The binder covered a surface of a Streptomyces SH3 domain-containing protein where nonpolar side chains from several strands met a set of loops carrying aromatic and charged residues. It was a helical minibinder of 79 residues, and it faced that surface mainly with its first helix.

Target sequence: MRKHLIKAGIGAAAVSSLLMVSAPAASAATHTFYTTESVRLRAKPTTHSTALALLPKGANVKAQMDKYGGIEWYTGSKHNACGSKGYIHDATWSKVTYKGITGYTAFPCLLPR

Starting binder sequence: MSDDDFSILRKFNMAAYMKVVQGLEGVLEELKKEAEKILKDLDLDDEIKKKFERLLKAIEEGDKEENKKVFKELSKLLR

Predicted starting complex, target first:
Amino acid sequence: MRKHLIKAGIGAAAVSSLLMVSAPAASAATHTFYTTESVRLRAKPTTHSTALALLPKGANVKAQMDKYGGIEWYTGSKHNACGSKGYIHDATWSKVTYKGITGYTAFPCLLPR
Amino acid sequence: MSDDDFSILRKFNMAAYMKVVQGLEGVLEELKKEAEKILKDLDLDDEIKKKFERLLKAIEEGDKEENKKVFKELSKLLR
Repeated sequence: MRKHLIKAGIGAAAVSSLLMVSAPAASAATHTFYTTESVRLRAKPTTHSTALALLPKGANVKAQMDKYGGIEWYTGSKHNACGSKGYIHDATWSKVTYKGITGYTAFPCLLPR
Repeated sequence: MSDDDFSILRKFNMAAYMKVVQGLEGVLEELKKEAEKILKDLDLDDEIKKKFERLLKAIEEGDKEENKKVFKELSKLLR
């Protein structure tokens, strides 16, 4: 058969639209970010707290989103990370999860994936 | 311009990227209004104002590639 009305079953492509209805109201609570430089993951938003892990450059982390759809951030001790020294975010941290470990890292080091 | 103003501008830059480039839902319109008030400040650096004009145009047009470019530029300036 050279041409076939079975392609009219592609009118069931409206069915594909129905499948997209189940697309996530996925918690806008988390999103994947990556580190622009190697940076430590710490137990608290301070440079004196326990280092839980070293995040290599390009590491993927999950972070909490705020109501605007941006990353949550917190004020802590001055870290000066990722070119932030003397800038307004040189003491700004984000709570992230890396390989199941949750802690704080320098906010200026994070970009959205 | 206050540190709070810079923080609002940086938050708007990220929220715009997340919505336009990543397709994430958020309350961008509320943050946009706050950012636009700051951009009327006569003391704000012209370079920052011009880059935010590009960002606003990219948002309006849904131009993902321009939004990516200006996002990186603004992220350096608002660090």

The structures and the effect of every mutation were inferred by computation, not measured. Each variant was made from the working design, meaning the best binder up to that point.

Arg79Val changed the binder's C-terminal residue. The arginine had hydrogen-bonded to the backbone of target Gly83, rested against target Tyr87 and paired its own backbone with that of target Ile88. With Arg79Val, the binder was predicted to rank below the working design, and the mutation was dropped. No reliable binding position emerged, perhaps because a short, nonpolar valine could replace neither the reach nor the hydrogen bonding of arginine.

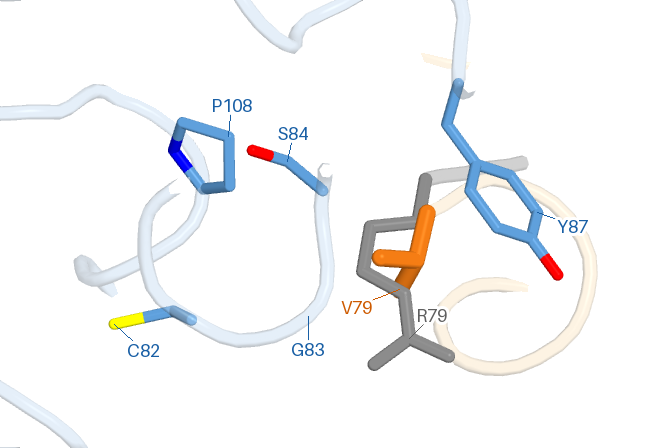
Arg79Val is overlaid on the earlier pose, with the old side chain in gray, the new one in orange, and target residues including Gly83 and Tyr87 in blue. Only one of the repeated predictions is pictured each time, with dashes for its possible hydrogen bonds; the text counts only contacts that most of the models share.

Ser75Thr added a methyl group to a helix 4 serine that had no consistent contact with the target. Where this mutation was made, predicted affinity climbed, and the variant became the working design. The threonine grazed target Leu111, so its methyl may have extended the nonpolar contact that binder Phe71 already made there.

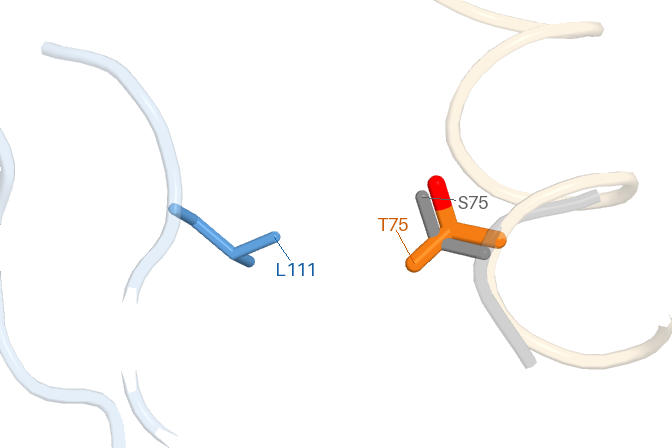
Ser75Thr is shown beside target Leu111.

Glu30Ala shortened a helix 2 glutamate that had only brushed target Tyr68. The takeaway was that modelled binding deteriorated sharply, so Glu30 stayed. The variant could not be placed on the target with confidence. So light a contact did not explain the size of the loss, although the missing charge may have mattered.

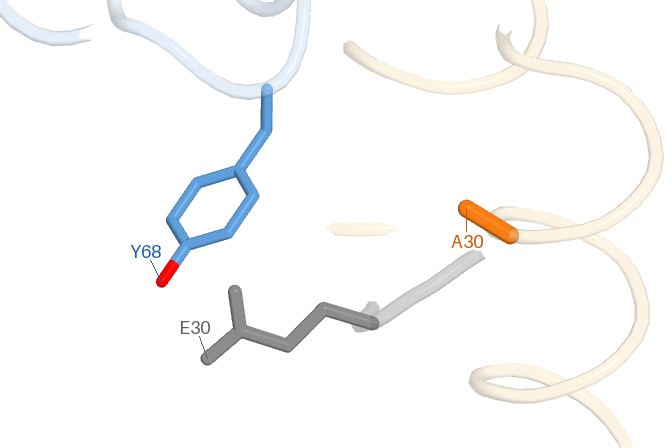
Glu30Ala is overlaid on the earlier pose near target Tyr68.

Arg79Leu returned to the terminal arginine, which now lay against target Tyr87 and hydrogen-bonded to it. With leucine there, the binder ranked far below the working design in the predictions and had no dependable pose. As with valine, a purely nonpolar side chain seemed a poor substitute at this loop edge, and arginine was retained.

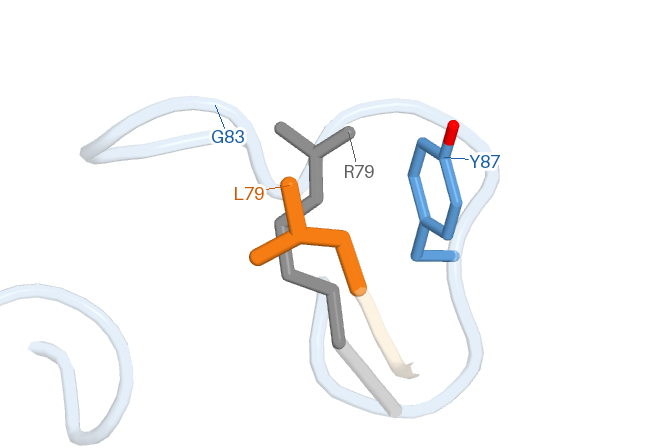
Arg79Leu is superimposed on the earlier pose beside target Gly83 and Tyr87.

Glu25Asp removed one methylene from a residue in the loop after helix 1, which had no regular partner on the target. Where it was made, computed affinity fell steeply, and the variant was set aside. Its placement became uncertain, which the contacts did not explain. Aspartate has different backbone preferences and might have altered the loop's shape.

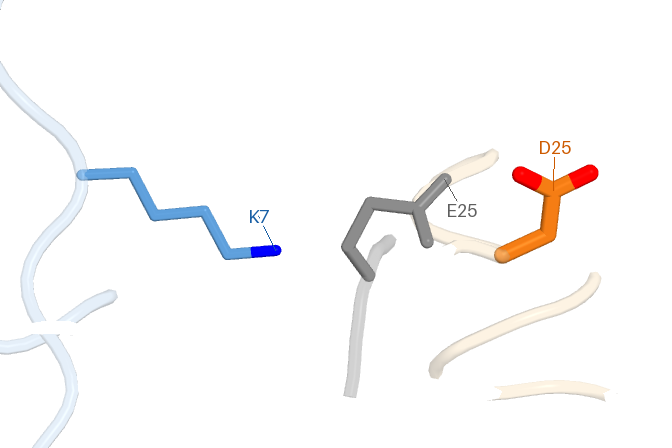
Glu25Asp is overlaid on the earlier pose with target Lys7.

Phe6Tyr added a hydroxyl to the helix 1 ring that leaned on target Ile88. The upshot was that predicted binding deteriorated greatly, and the working design was unchanged. No convincing complex formed, and the lone contact with Ile88 offered no clear reason for such sensitivity.

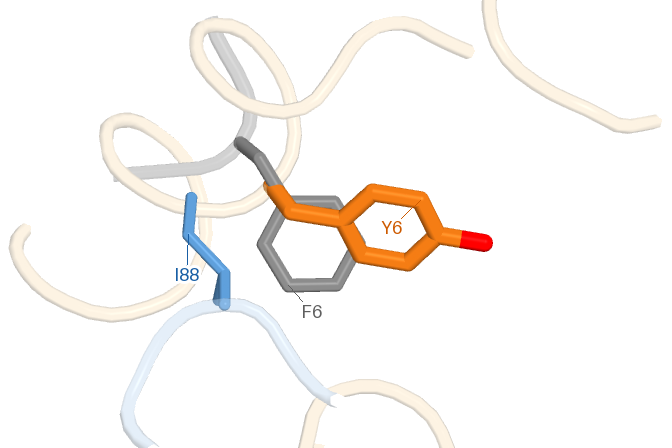
Phe6Tyr is superimposed on the earlier pose next to target Ile88.

Asp3Ser, Phe6Tyr and Leu24Val were then made together. In helix 1, Asp3 and Phe6 had both contacted target Ile88, while Leu24 in the following loop had sat against target His31. With these mutations, the binder was predicted to rank above the working design, and all three were carried forward alongside Thr75. Tyr6 kept the contact with target Ile88, Ser3 only skimmed that residue, and Val24 lightly met target His31 and Gly69. Elsewhere, binder Glu30 gained a salt bridge to target Lys67, and binder Arg79 lost its hydrogen bond to target Tyr87. The new salt bridge may have helped, but no single mutation could be credited. Since Phe6Tyr alone had fared badly, its effect appeared to depend on the accompanying changes.

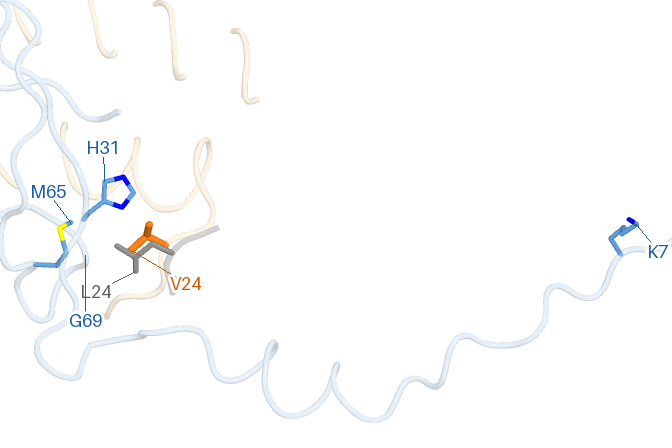
Leu24Val is shown with target residues including His31, Met65 and Gly69.

Arg10Asn replaced the helix 1 arginine that formed a salt bridge with target Asp90. Where asparagine was introduced, expected affinity dropped a long way, so Arg10 was kept. The binder no longer had a well-defined position. A short, neutral amide probably could not stand in for a long, positive side chain reaching toward a carboxylate.

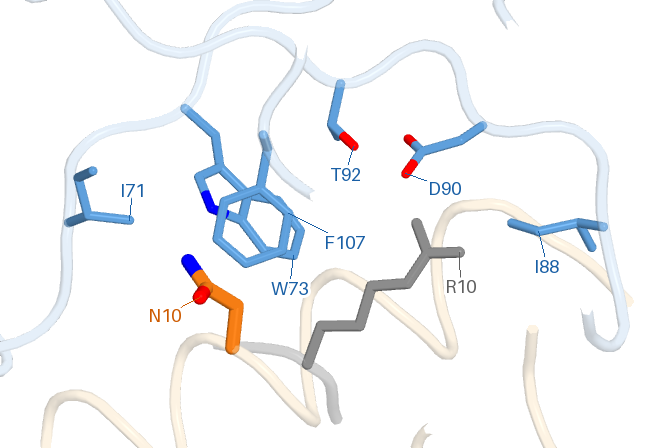
Arg10Asn is overlaid on the earlier pose among target residues including Trp73, Asp90 and Phe107.

Asn67Thr altered a helix 4 residue with no sustained target contact. The finding was that computed binding deteriorated severely, and the mutation was discarded. The pose was unreliable for reasons the contacts did not reveal. One possibility was that the branched threonine disturbed the helix that presented binder Phe71.

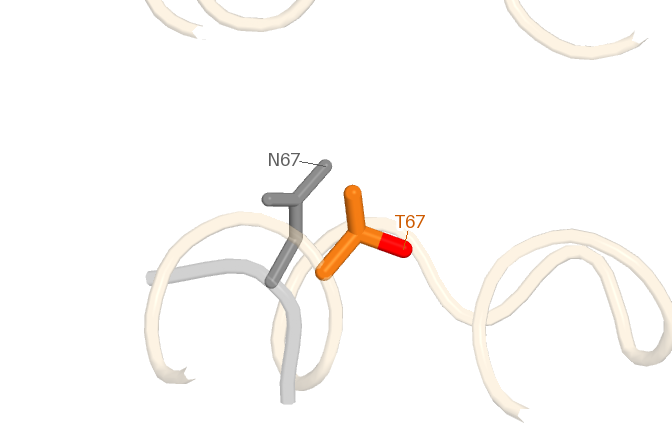
Asn67Thr is overlaid on the earlier pose, with no target residue close enough to draw.

Ser7Asn enlarged a helix 1 residue that lay against target Trp73. With Ser7Asn, the binder ranked above the working design in the predictions and took its place. Asn7 contacted the same tryptophan, so no new partner accounted for the gain. Its flat amide may have covered the indole ring better than serine while remaining small and polar.

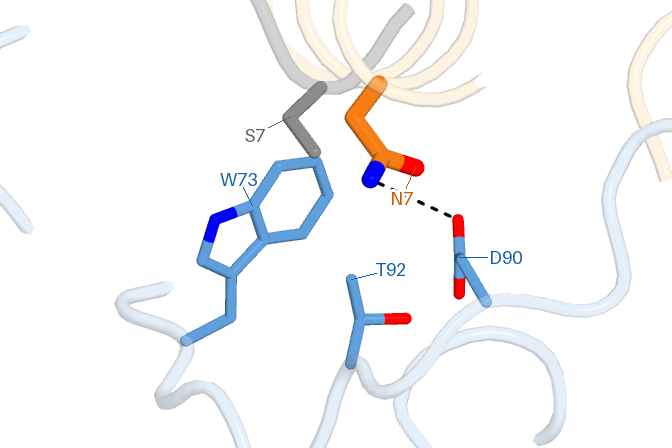
Ser7Asn is shown with target Trp73, Asp90 and Thr92.

Tyr6Lys exchanged the helix 1 tyrosine, by now nestled against target Tyr87 and Ile88, for a flexible, charged residue. Where this exchange was made, modelled affinity plunged, and Tyr6 remained. No trustworthy pose was found. Lysine lacked the broad ring that both phenylalanine and tyrosine had offered to this target loop, which was a plausible cause.

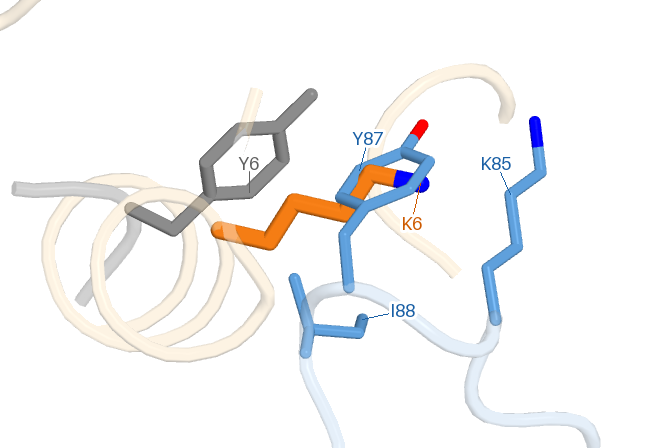
Tyr6Lys is superimposed on the earlier pose near target Lys85, Tyr87 and Ile88.

Leu28Asp put a negative charge in helix 2, where leucine had made only glancing contact with target Tyr68. The takeaway was a large deterioration in predicted binding, and leucine was kept. Asp28 did settle against target Tyr68, but the contacts of helix 1 shifted. Binder Asn7 and Arg10 picked up target His89, while Arg10 lost its salt bridge to target Asp90. Binder Tyr6 also left target Tyr87, and binder Met14 left target Ile71. These distant changes suggested that the leucine helped hold the binder's helices in a suitable arrangement.

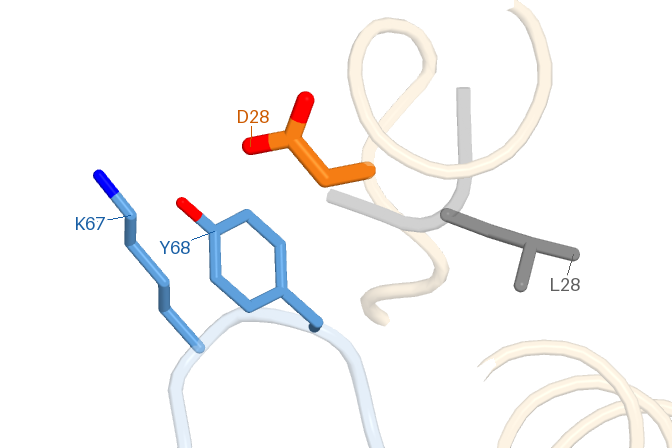
Leu28Asp is shown beside target Lys67 and Tyr68.

Phe71Met removed the helix 4 ring that covered target Leu111 and Pro112. With methionine, the binder was predicted to rank far below the working design, which stayed as it was. The variant's position on the target was uncertain. Methionine is also hydrophobic, so the patch seemed to need the shape or rigidity of the ring as well.

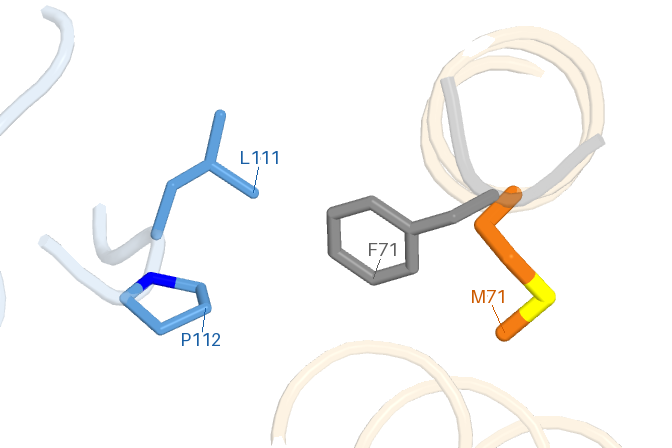
Phe71Met is shown with target Leu111 and Pro112.

Tyr17Leu changed the helix 1 tyrosine that also rested on target Pro112. Where leucine took its place, computed affinity fell heavily, and the variant was dropped. It yielded no credible pose. Aromatic faces often stack well on proline rings, and leucine probably could not reproduce that fit.

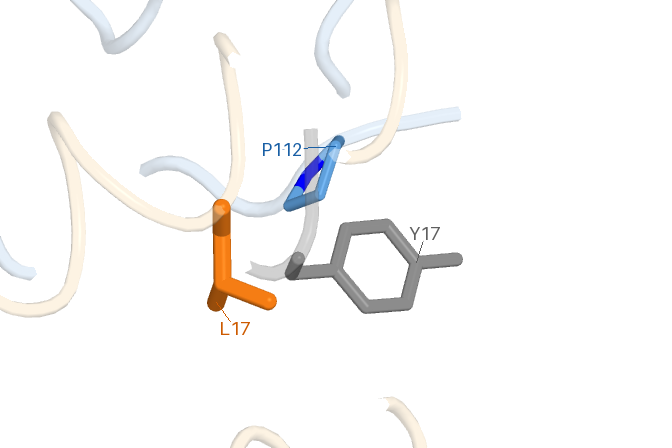
Tyr17Leu is overlaid on the earlier pose beside target Pro112.

Ser3Asn, Met14Phe and Arg79Asn came as one variant. Ser3 had no stable target contact, and Arg79 lay against target Gly83. Met14, in helix 1, fitted among target Phe33, Ile71, Phe107 and Pro112. The upshot was that expected binding deteriorated markedly, and none of the mutations was kept. The binder could not be positioned reliably. A rigid phenylalanine may have crowded the hydrophobic pocket, but its effect could not be separated from those of the other two changes.

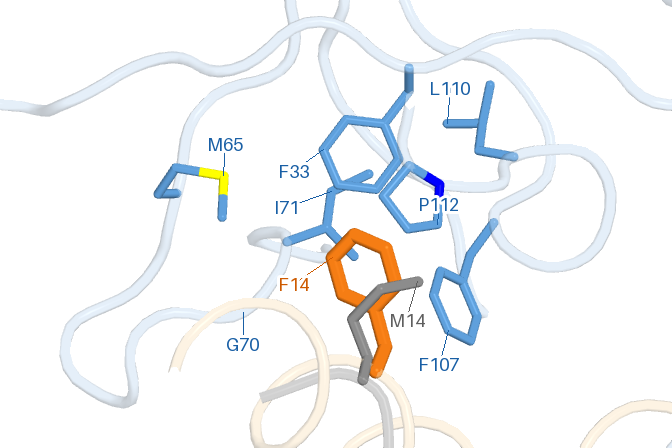
Met14Phe is superimposed on the earlier pose among target residues including Phe33, Ile71, Phe107 and Pro112.

Met14Val, Gly26Met and Arg79Tyr changed the same methionine and arginine, along with a loop glycine that had skirted target Lys67, Tyr68 and Gly69. With this set, the binder's predicted rank was far below that of the working design, and the set was discarded. Again there was no secure pose. Valine may have underfilled the pocket, methionine may have strained a loop suited to glycine, or the arginine may have been missed. The variant did not distinguish among these explanations.

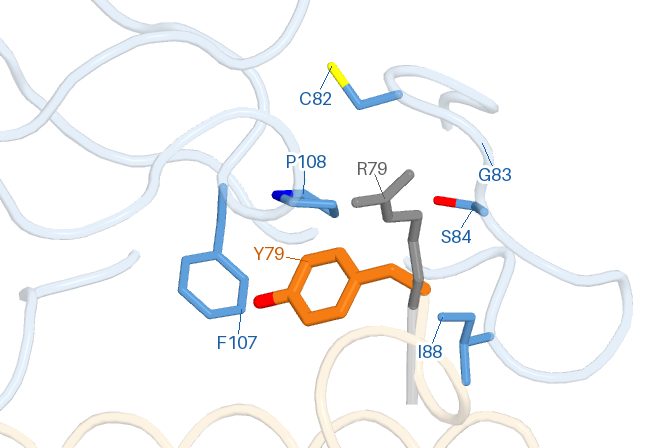
Arg79Tyr is overlaid on the earlier pose near target residues including Gly83, Ile88 and Phe107.

Phe71Val placed a small, branched side chain where the helix 4 ring met target Leu111 and Pro112. Where it was made, modelled affinity dropped sharply, so Phe71 stayed. The complex was poorly defined, as it had been with methionine, which supported the inference that nonpolar character alone was not enough here.

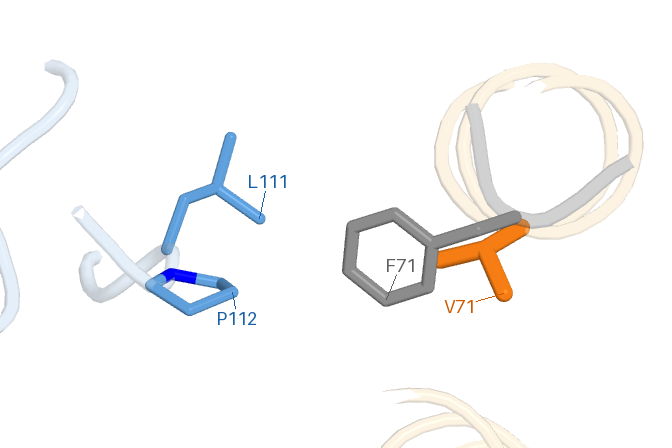
Phe71Val is superimposed on the earlier pose with target Leu111 and Pro112.

Asn7Trp introduced a bulky ring system at the helix 1 position touching target Trp73. The finding was that predicted binding deteriorated greatly, and Asn7 was retained. Trp7 reached target Trp73 and His89, and binder Arg10 also met His89. New hydrogen bonds joined binder Lys11 to the backbone of target Ile71 and binder Arg79 to target Tyr87. However, binder Arg10 lost its salt bridge to target Asp90, binder Tyr6 lost target Tyr87, and binder Met14 lost target Pro112. The tryptophan probably displaced helix 1, creating new contacts at the expense of more useful ones.

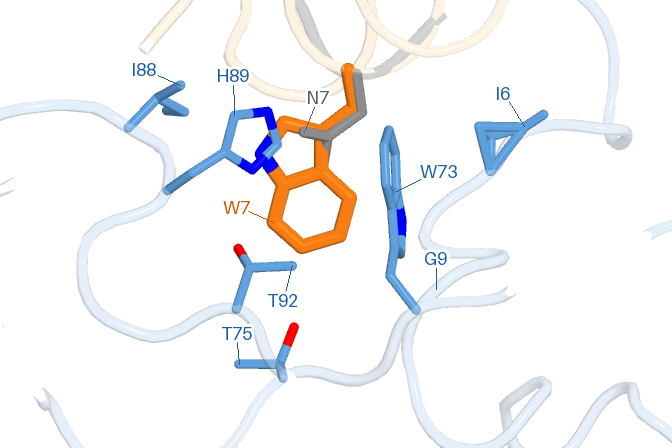
Asn7Trp is shown with the old binder laid onto the new pose, near target residues including Trp73 and His89.

The best design overall carried Asp3Ser, Phe6Tyr, Ser7Asn, Leu24Val and Ser75Thr. It was predicted to bind far better than the starting design, and its interface was modelled with confidence.

Final binder sequence: MSSDDYNILRKFNMAAYMKVVQGVEGVLEELKKEAEKILKDLDLDDEIKKKFERLLKAIEEGDKEENKKVFKELTKLLR

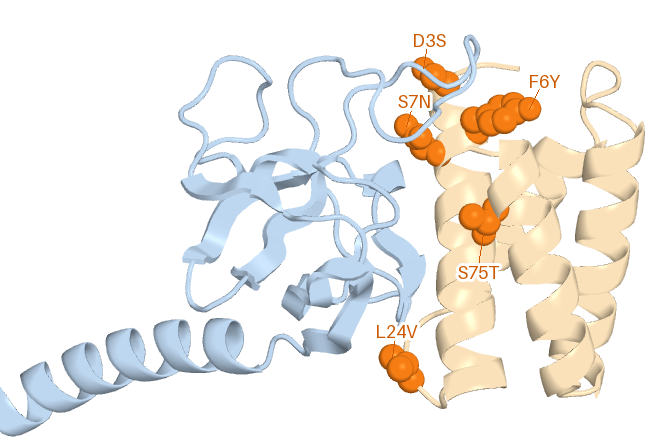
The whole final complex is shown with the target in pale blue, the binder in pale orange, and the side chains that differ from the start as orange spheres.

The predictions favored a binder whose first helix laid nonpolar side chains across target Phe33, Met65, Ile71, Phe107 and Pro112. Binder Met14 and Met18 filled that region, although Met14 was changed only in combinations and Met18 was never varied. Aromatic rings were preferred at binder positions 17 and 71, around target Pro112 and Leu111, and at position 6, against target Tyr87 and Ile88. Asparagine at binder position 7 suited target Trp73 better than serine or tryptophan, and threonine was preferred to serine at position 75, beside target Leu111.

Around that core, the favored design matched the target's charges, pairing binder Arg10, Lys11 and Glu30 with target Asp90, Asp66 and Lys67, respectively. Binder Val27 made a backbone hydrogen bond to target Lys67, binder Ala15 and Leu31 lay against target Tyr68, and the terminal arginine met target Gly83. The predictions argued against removing the charges at binder positions 10, 30 and 79, replacing the interface rings with nonaromatic side chains, adding great bulk at position 7, or putting an acid at position 28. They also favored keeping binder Glu25 and Asn67, where modest changes were costly even without a consistent contact to the target.